Side-chain requirements for a minibinder against a viral macro domain protein

The surface that the binder covers is an exposed stretch of β-sheet, flanked by helices and bounded by a proline-containing turn. It belongs to a macro domain-containing protein from unclassified Caudoviricetes, and it combines nonpolar side chains with charged and polar ones. The binder, a 70-residue miniprotein, meets it with two strands, two helices and adjoining loops.

Target sequence: MDVGVSMKLNYKKGCLIAALKNREVAAIAHQANCFCTMKSGIAPLIADAWPQVREVDKLTNYGDKDKMGNYSLAIVPEGFVFNIYGQYHWNRRNPGYGTSYEHLGLGFSRVADFMVNHKIQTLGLPRIGCGLAGGDWGIVEHLIKHHFAHTDIEVTVYELEK

Starting binder sequence: EPESTVDRLKFKFENGKLKVVGEDSPEAVKAFLREVKKRNPFVLEVLEELAEESGNKPLLEIIRRVMREP

The predicted pose of the binder on its target:
Amino acid sequence: MDVGVSMKLNYKKGCLIAALKNREVAAIAHQANCFCTMKSGIAPLIADAWPQVREVDKLTNYGDKDKMGNYSLAIVPEGFVFNIYGQYHWNRRNPGYGTSYEHLGLGFSRVADFMVNHKIQTLGLPRIGCGLAGGDWGIVEHLIKHHFAHTDIEVTVYELEK
Amino acid sequence: EPESTVDRLKFKFENGKLKVVGEDSPEAVKAFLREVKKRNPFVLEVLEELAEESGNKPLLEIIRRVMREP
Repeated sequence: MDVGVSMKLNYKKGCLIAALKNREVAAIAHQANCFCTMKSGIAPLIADAWPQVREVDKLTNYGDKDKMGNYSLAIVPEGFVFNIYGQYHWNRRNPGYGTSYEHLGLGFSRVADFMVNHKIQTLGLPRIGCGLAGGDWGIVEHLIKHHFAHTDIEVTVYELEK
Repeated sequence: EPESTVDRLKFKFENGKLKVVGEDSPEAVKAFLREVKKRNPFVLEVLEELAEESGNKPLLEIIRRVMREP
């Protein structure tokens, strides 16, 4: 049992978007592909709530593999929204489809560094990198615990009620 | 209906640089920063830190003026 890590990762039933709007968390993150599409999963819902999220993603280089493992950041009045590039392509027929655990993990470490440096202490996540992107939540959960373990950042995974 | 300047103005942070994107007149930037101050003053504090790290002195000055407003 990872005692220190279990105290920093929470699960909550609720809406991730509402969590940022209501300041339940200071920041949220989600996985984006490197082709600026934001057309499936939670990404379009986040981008509809804050157009800045789609716009900062569009300012990155289309299809640039150097985005993998990095993030773009939308700074909105309610807080911070990270687009983490853990997935190269959105289309199942293309190379680079689906979650890369290496790059998602690197993205987590870089997000954690930014948050520590600026004293941003709370982060909301969906089941990031999973679903249509094909990531295994057990692995992604481990990456979250690993990359945030030595920070004071509290991470909450938001799940909608059925 | 009038579009809010908050919705059209963007801050990009890339390679240690904070940059205003979109409508960047001083009045548009101040309107966004006043909305940030009203909604979550902590975000304004982080924006000050980012502007300072970036060496963006014009933006830093505007941020600090909004922070000083009653």

Every structure and every effect on binding described here is computed, not measured. Each candidate applies its changes to the working design, the best binder so far, which is initially the starting sequence.

The thing to know about the first candidate, V21S+N40A+F42S+V43M, is that it greatly weakens the predicted interaction. In the binder's second helix, serine gives up the packing of F42 against target F80 and I120, and in the second strand, serine loses the contact of V21 with target L59. In the loop between the helices, A40 no longer hydrogen-bonds to the backbone of target E78, although nearby M43 newly reaches target I75. Lost nonpolar cover is a plausible cause, but no single change is isolated.

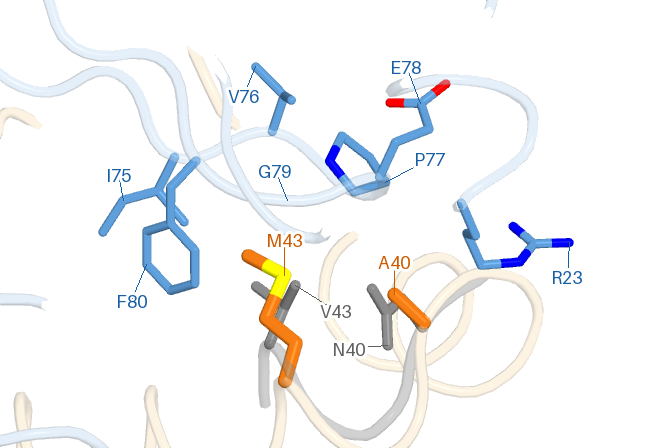
V43M and N40A near target R23 and I75 to F80, with old side chains in gray, new ones in orange and target residues in blue. The close-ups each come from a single predicted structure, whose polar contacts are dashed; the description keeps to bonds found in a majority of the models.

Where K10I+F13V+R39K+F42L is made, the binder's predicted affinity climbs. In the first strand, K10 has no stable partner, whereas isoleucine, a good strand former, rests against target Q52 and E55. In the first helix, K39 trades a hydrogen bond to the backbone of target K21 for a salt bridge with target E78. These additions may outweigh the loss of two aromatic rings, since V13 and L42 only graze the target. This candidate becomes the working design.

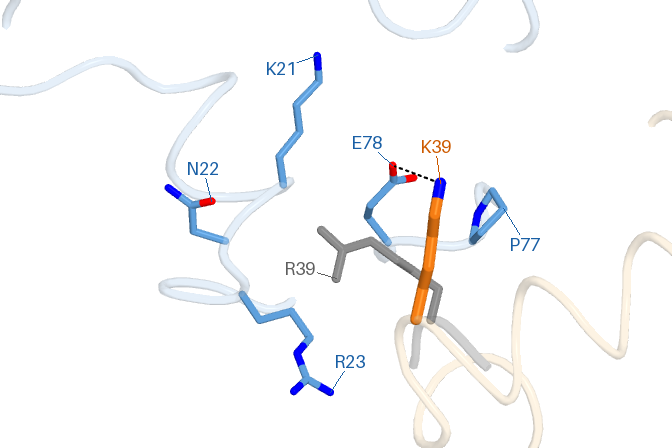
R39K beside target K21, R23, P77 and E78.

K12M+N40W is predicted to be binding-neutral. Methionine in the first strand keeps the lysine's contact with target L59 and adds target V56. Tryptophan abandons the loop's hydrogen bond to target E78 and lies against target R23, V25 and A26, so new packing may compensate for a lost polar contact. Binder F11 and V13 also form backbone hydrogen bonds with target I75 and L73, as paired strands do, yet there is no net gain and the changes are not kept.

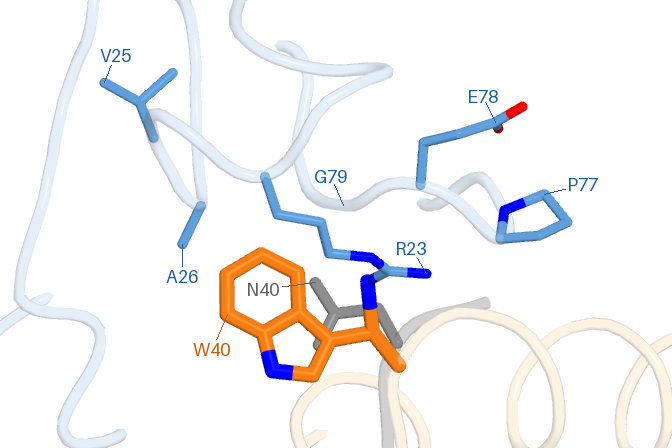
N40W with target R23, V25, A26 and E78.

The combination R8P+E35I+N40T+L50E weakens the modelled interaction. In the N-terminal loop, P8 loses the arginine's contact with target P51. Binder I35 still lies on target P77, while T40 redirects its hydrogen bonding from target E78 to target R23 and P77. In the second helix, E50 gains a hydrogen bond to target H118 but places a carboxylate against target F114, where the cost of shedding water may contribute to the loss.

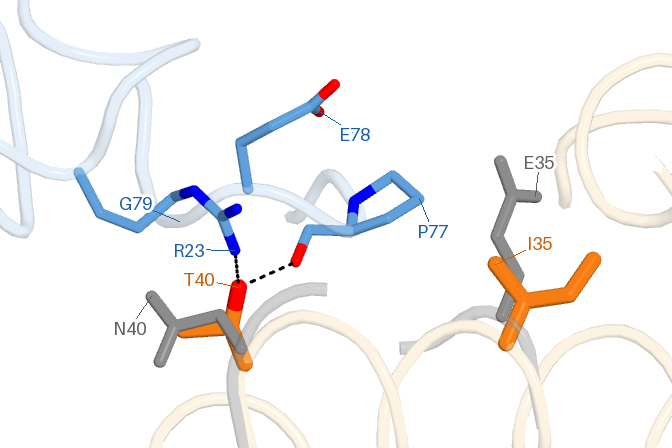
N40T and E35I around target R23, P77 and E78.

With V6R+K39M, predicted affinity is preserved. Binder V6 only brushes target E55, and arginine there finds no lasting partner. M39 cannot form the salt bridge with target E78, but it retains the packing on target P77 and E78 and the backbone hydrogen bond to target R23. The salt bridge therefore seems dispensable, although the strand pairing reappears and could mask a cost. The working design stays as it is.

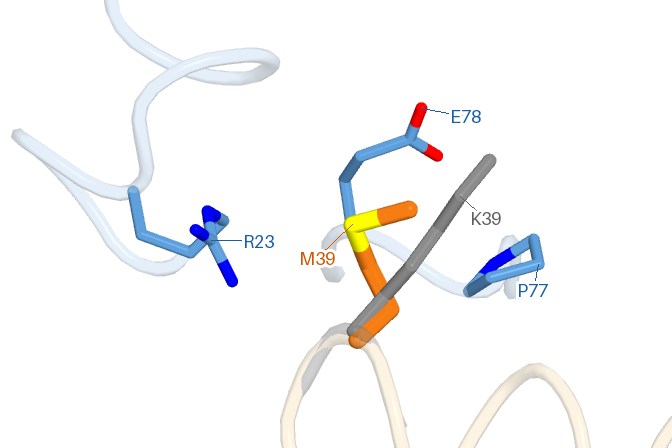
K39M next to target R23, P77 and E78.

K12M+V43K is a predicted loss for binding. M12 shifts from target L59 to V56, while K43, in the second helix, occupies the valine's place against target G79 and F80. Because K12M is tolerated in an earlier candidate, suspicion falls on V43K, which puts a long, charged side chain on a surface that appears to suit a compact, nonpolar one.

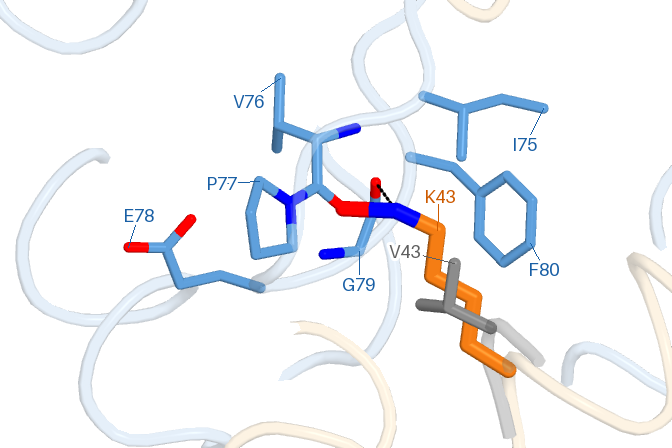
V43K against the target segment from I75 to F80.

T5N+F32N+L50Q+E53H sharply weakens the predicted interaction. The binder can no longer be placed reliably on the target, so only the former contacts can guide interpretation. Binder T5 and E53 contribute little contact, whereas F32 in the first helix covers target V76 and P77, and L50 covers target F114 and H118. Replacing both hydrophobic residues with amides probably removes support from both helices at once.

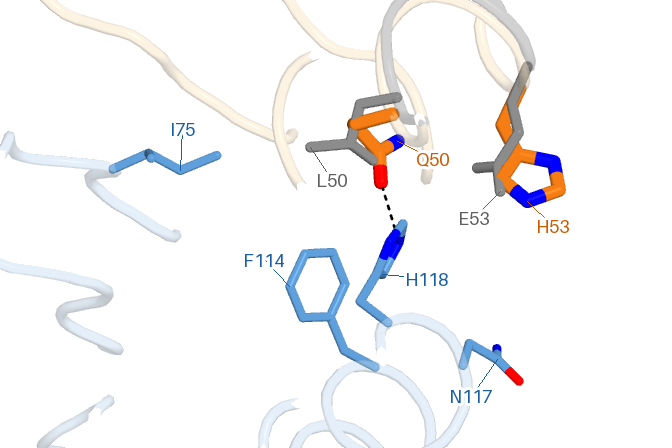
L50Q and E53H with target I75, F114, N117 and H118.

Where R8E+V21A is introduced, affinity is expected to hold steady. Glutamate loosens the contact that R8 makes with target P51 and Q52, and alanine skims target L59 much as valine does. The backbone pairing of the first strand again appears. Tolerance of a charge reversal and a truncation suggests that both positions are peripheral, and neither change is carried forward.

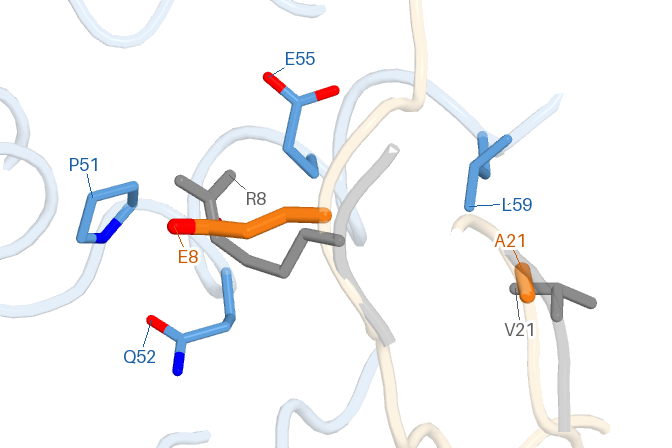
R8E and V21A near target P51, Q52, E55 and L59.

T5L+K12F+E14Q+K39R is neutral for computed binding. Binder positions 5 and 14 have no persistent target contact before or after. F12 spans target V56 and L59, as methionine can, and R39 keeps the salt bridge with target E78 while losing the backbone hydrogen bond to target R23. Extra hydrophobic bulk at position 12 seems to offer little, and the working design is retained.

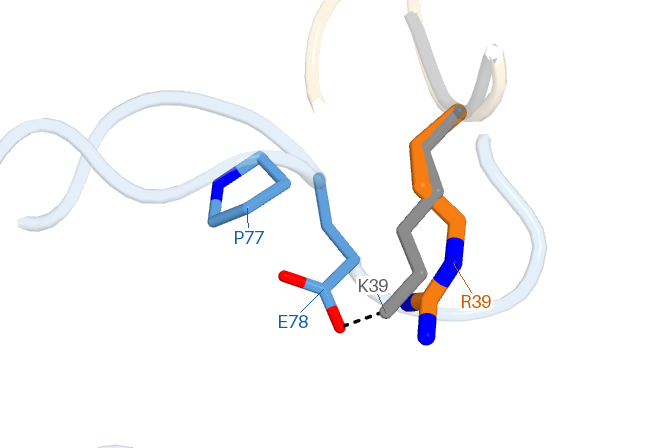
K39R beside target P77 and E78.

The thing to know about I10M+L18A+N40G+V43P is that it leaves the modelled interaction much weaker. M10 extends to target V56, but A18 in the second strand loses a light contact with target I75, G40 forfeits the hydrogen bond to target E78, and P43 keeps target F80 while leaving G79. Glycine makes a loop more flexible and proline lacks an amide hydrogen, so together they may unsettle the entry into the second helix.

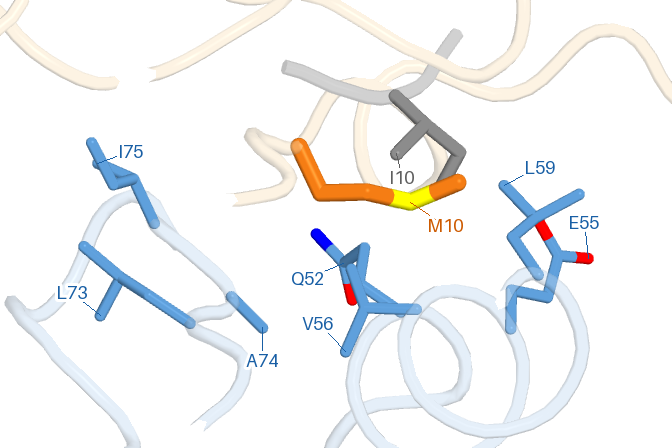
I10M among target Q52, E55, V56 and I75.

With V13D+F32L+K39E+V43D, predicted affinity falls steeply. No trustworthy bound arrangement emerges, so the new contacts are unknown. In the working design, V13 lies near target L73 and I75, V43 rests on target F80, and K39 pairs with target E78. The changes would thus bring two carboxylates to nonpolar surface and another beside a like charge, while removing the ring of binder F32 from the target's turn. Any of these could contribute.

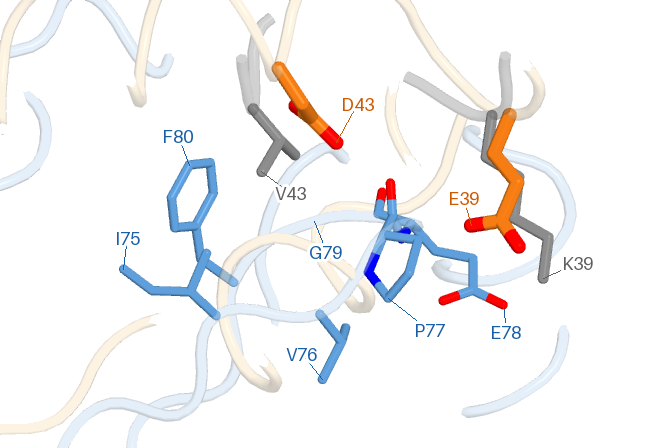
V43D and K39E laid onto the working design's pose, beside target I75 to F80.

V13F+E35D+N40K+L47M is a loss for binding in the prediction. The restored F13 packs against target L73 and F114, while D35 and M47 keep their predecessors' contacts with target P77 and I75, respectively. K40 hydrogen-bonds to the backbone of target V25 as well as E78. The interface looks no poorer, so the contacts do not explain this result.

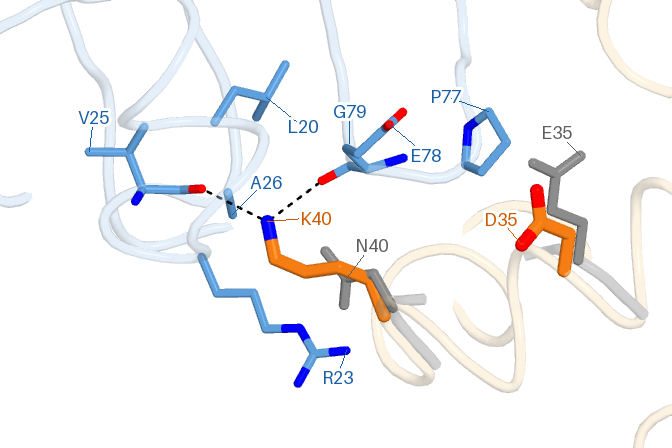
N40K and E35D with target R23, V25, P77 and E78.

The pair F32Y+E53H leaves the predicted interaction essentially alone. Tyrosine keeps an aromatic ring on target P77 and, in place of the packing on target V76, hydrogen-bonds to target Q52 and the backbone of target I75. H53, in the second helix, loses only marginal contacts with target N117 and H118. The new hydrogen bonds may merely replace bonds to water, and the candidate is not adopted.

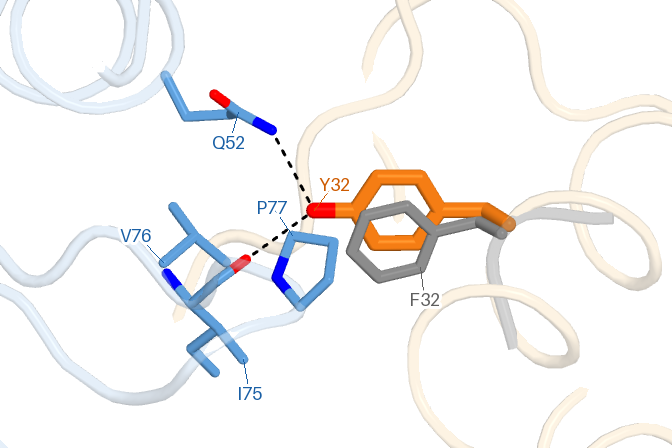
F32Y near target Q52, I75, V76 and P77.

Where V13F+F32Q+P41S+E53K is made, computed affinity drops markedly. F13 regains target F114, and binder positions 41 and 53 surrender only faint contacts. Q32, however, disengages from target V76 and P77, and binder I10, E35 and N40 lose packing on target Q52, P77 and E78, respectively. Set beside the tolerated tyrosine, this suggests that a ring at position 32 helps seat the surrounding interface.

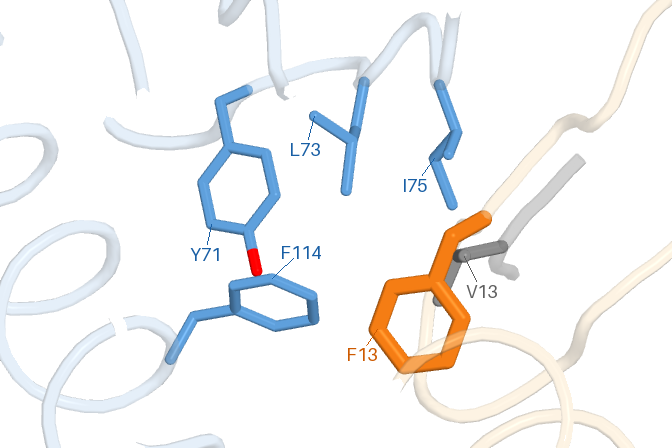
V13F with target Y71, L73, I75 and F114.

K12A+E35M+V46F+L50K is a large predicted loss for binding. A12 moves from target L59 to V56, and M35 stays on target P77. In the second helix, F46 reaches target I75 and F114 but leaves target I120, while K50 loses target F114 and scarcely meets target H118. A polar replacement for L50 again accompanies a loss, although crowding by the larger residue at position 46 may also matter.

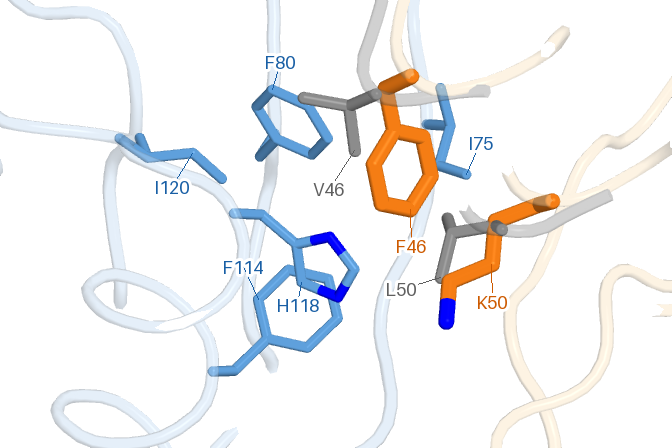
V46F and L50K against target I75, F80, F114, H118 and I120.

The pair V36A+P41I strengthens the predicted interaction. Alanine, which favors helices more than valine does, maintains the first helix's contact with target P77. At the start of the second helix, I41 gives up the proline's glancing contact with target R23. The added contacts lie elsewhere, with binder V6 on target L59, binder F32 on target I75 and binder L42 on target F80. The helices may be settling more closely onto the surface, though neither change can be credited alone. Both are carried forward.

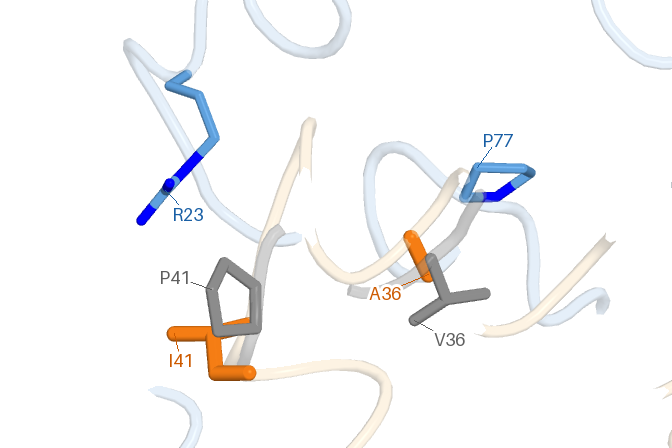
V36A and P41I near target R23 and P77.

The best design overall therefore carries K10I+F13V+V36A+R39K+P41I+F42L. Its interface is modelled with confidence, and its predicted binding is far better than that of the starting sequence.

Final binder sequence: EPESTVDRLIFKVENGKLKVVGEDSPEAVKAFLREAKKKNILVLEVLEELAEESGNKPLLEIIRRVMREP

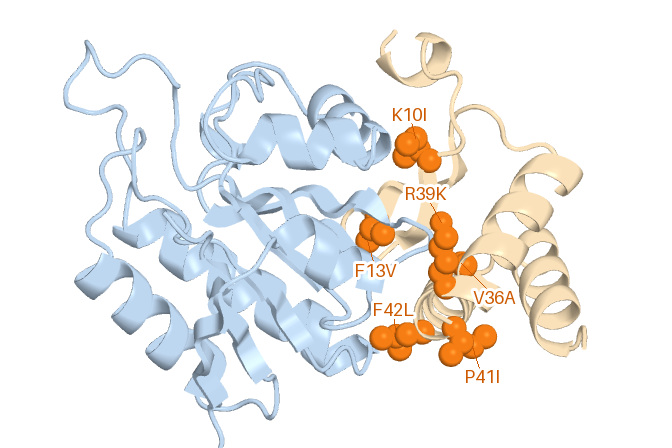
The final complex, with the target in pale blue, the binder in pale orange and side chains that differ from the start as orange spheres.

Taken together, the predictions favor a binder that lays a nonpolar helical face across target I75, F80, F114, H118 and I120. Binder L42, V43, V46, L47 and L50 supply that face, with E49 hydrogen-bonding to target H118. Around target P77 they favor an aromatic residue at binder position 32, and alanine at 36 in combination with isoleucine at 41. Binder K39 and N40 engage target E78, although methionine or arginine at 39 and tryptophan at 40 are tolerated, and binder I10 covers target Q52 and E55.

The predictions disfavor charged residues or proline at binder position 43, polar residues at 50 and loss of the ring at 32, with the caution that each is seen only alongside other changes. Added bulk at position 12 and extra backbone pairing bring no evident benefit, so the modelled preference is for close nonpolar fit over additional hydrogen bonds.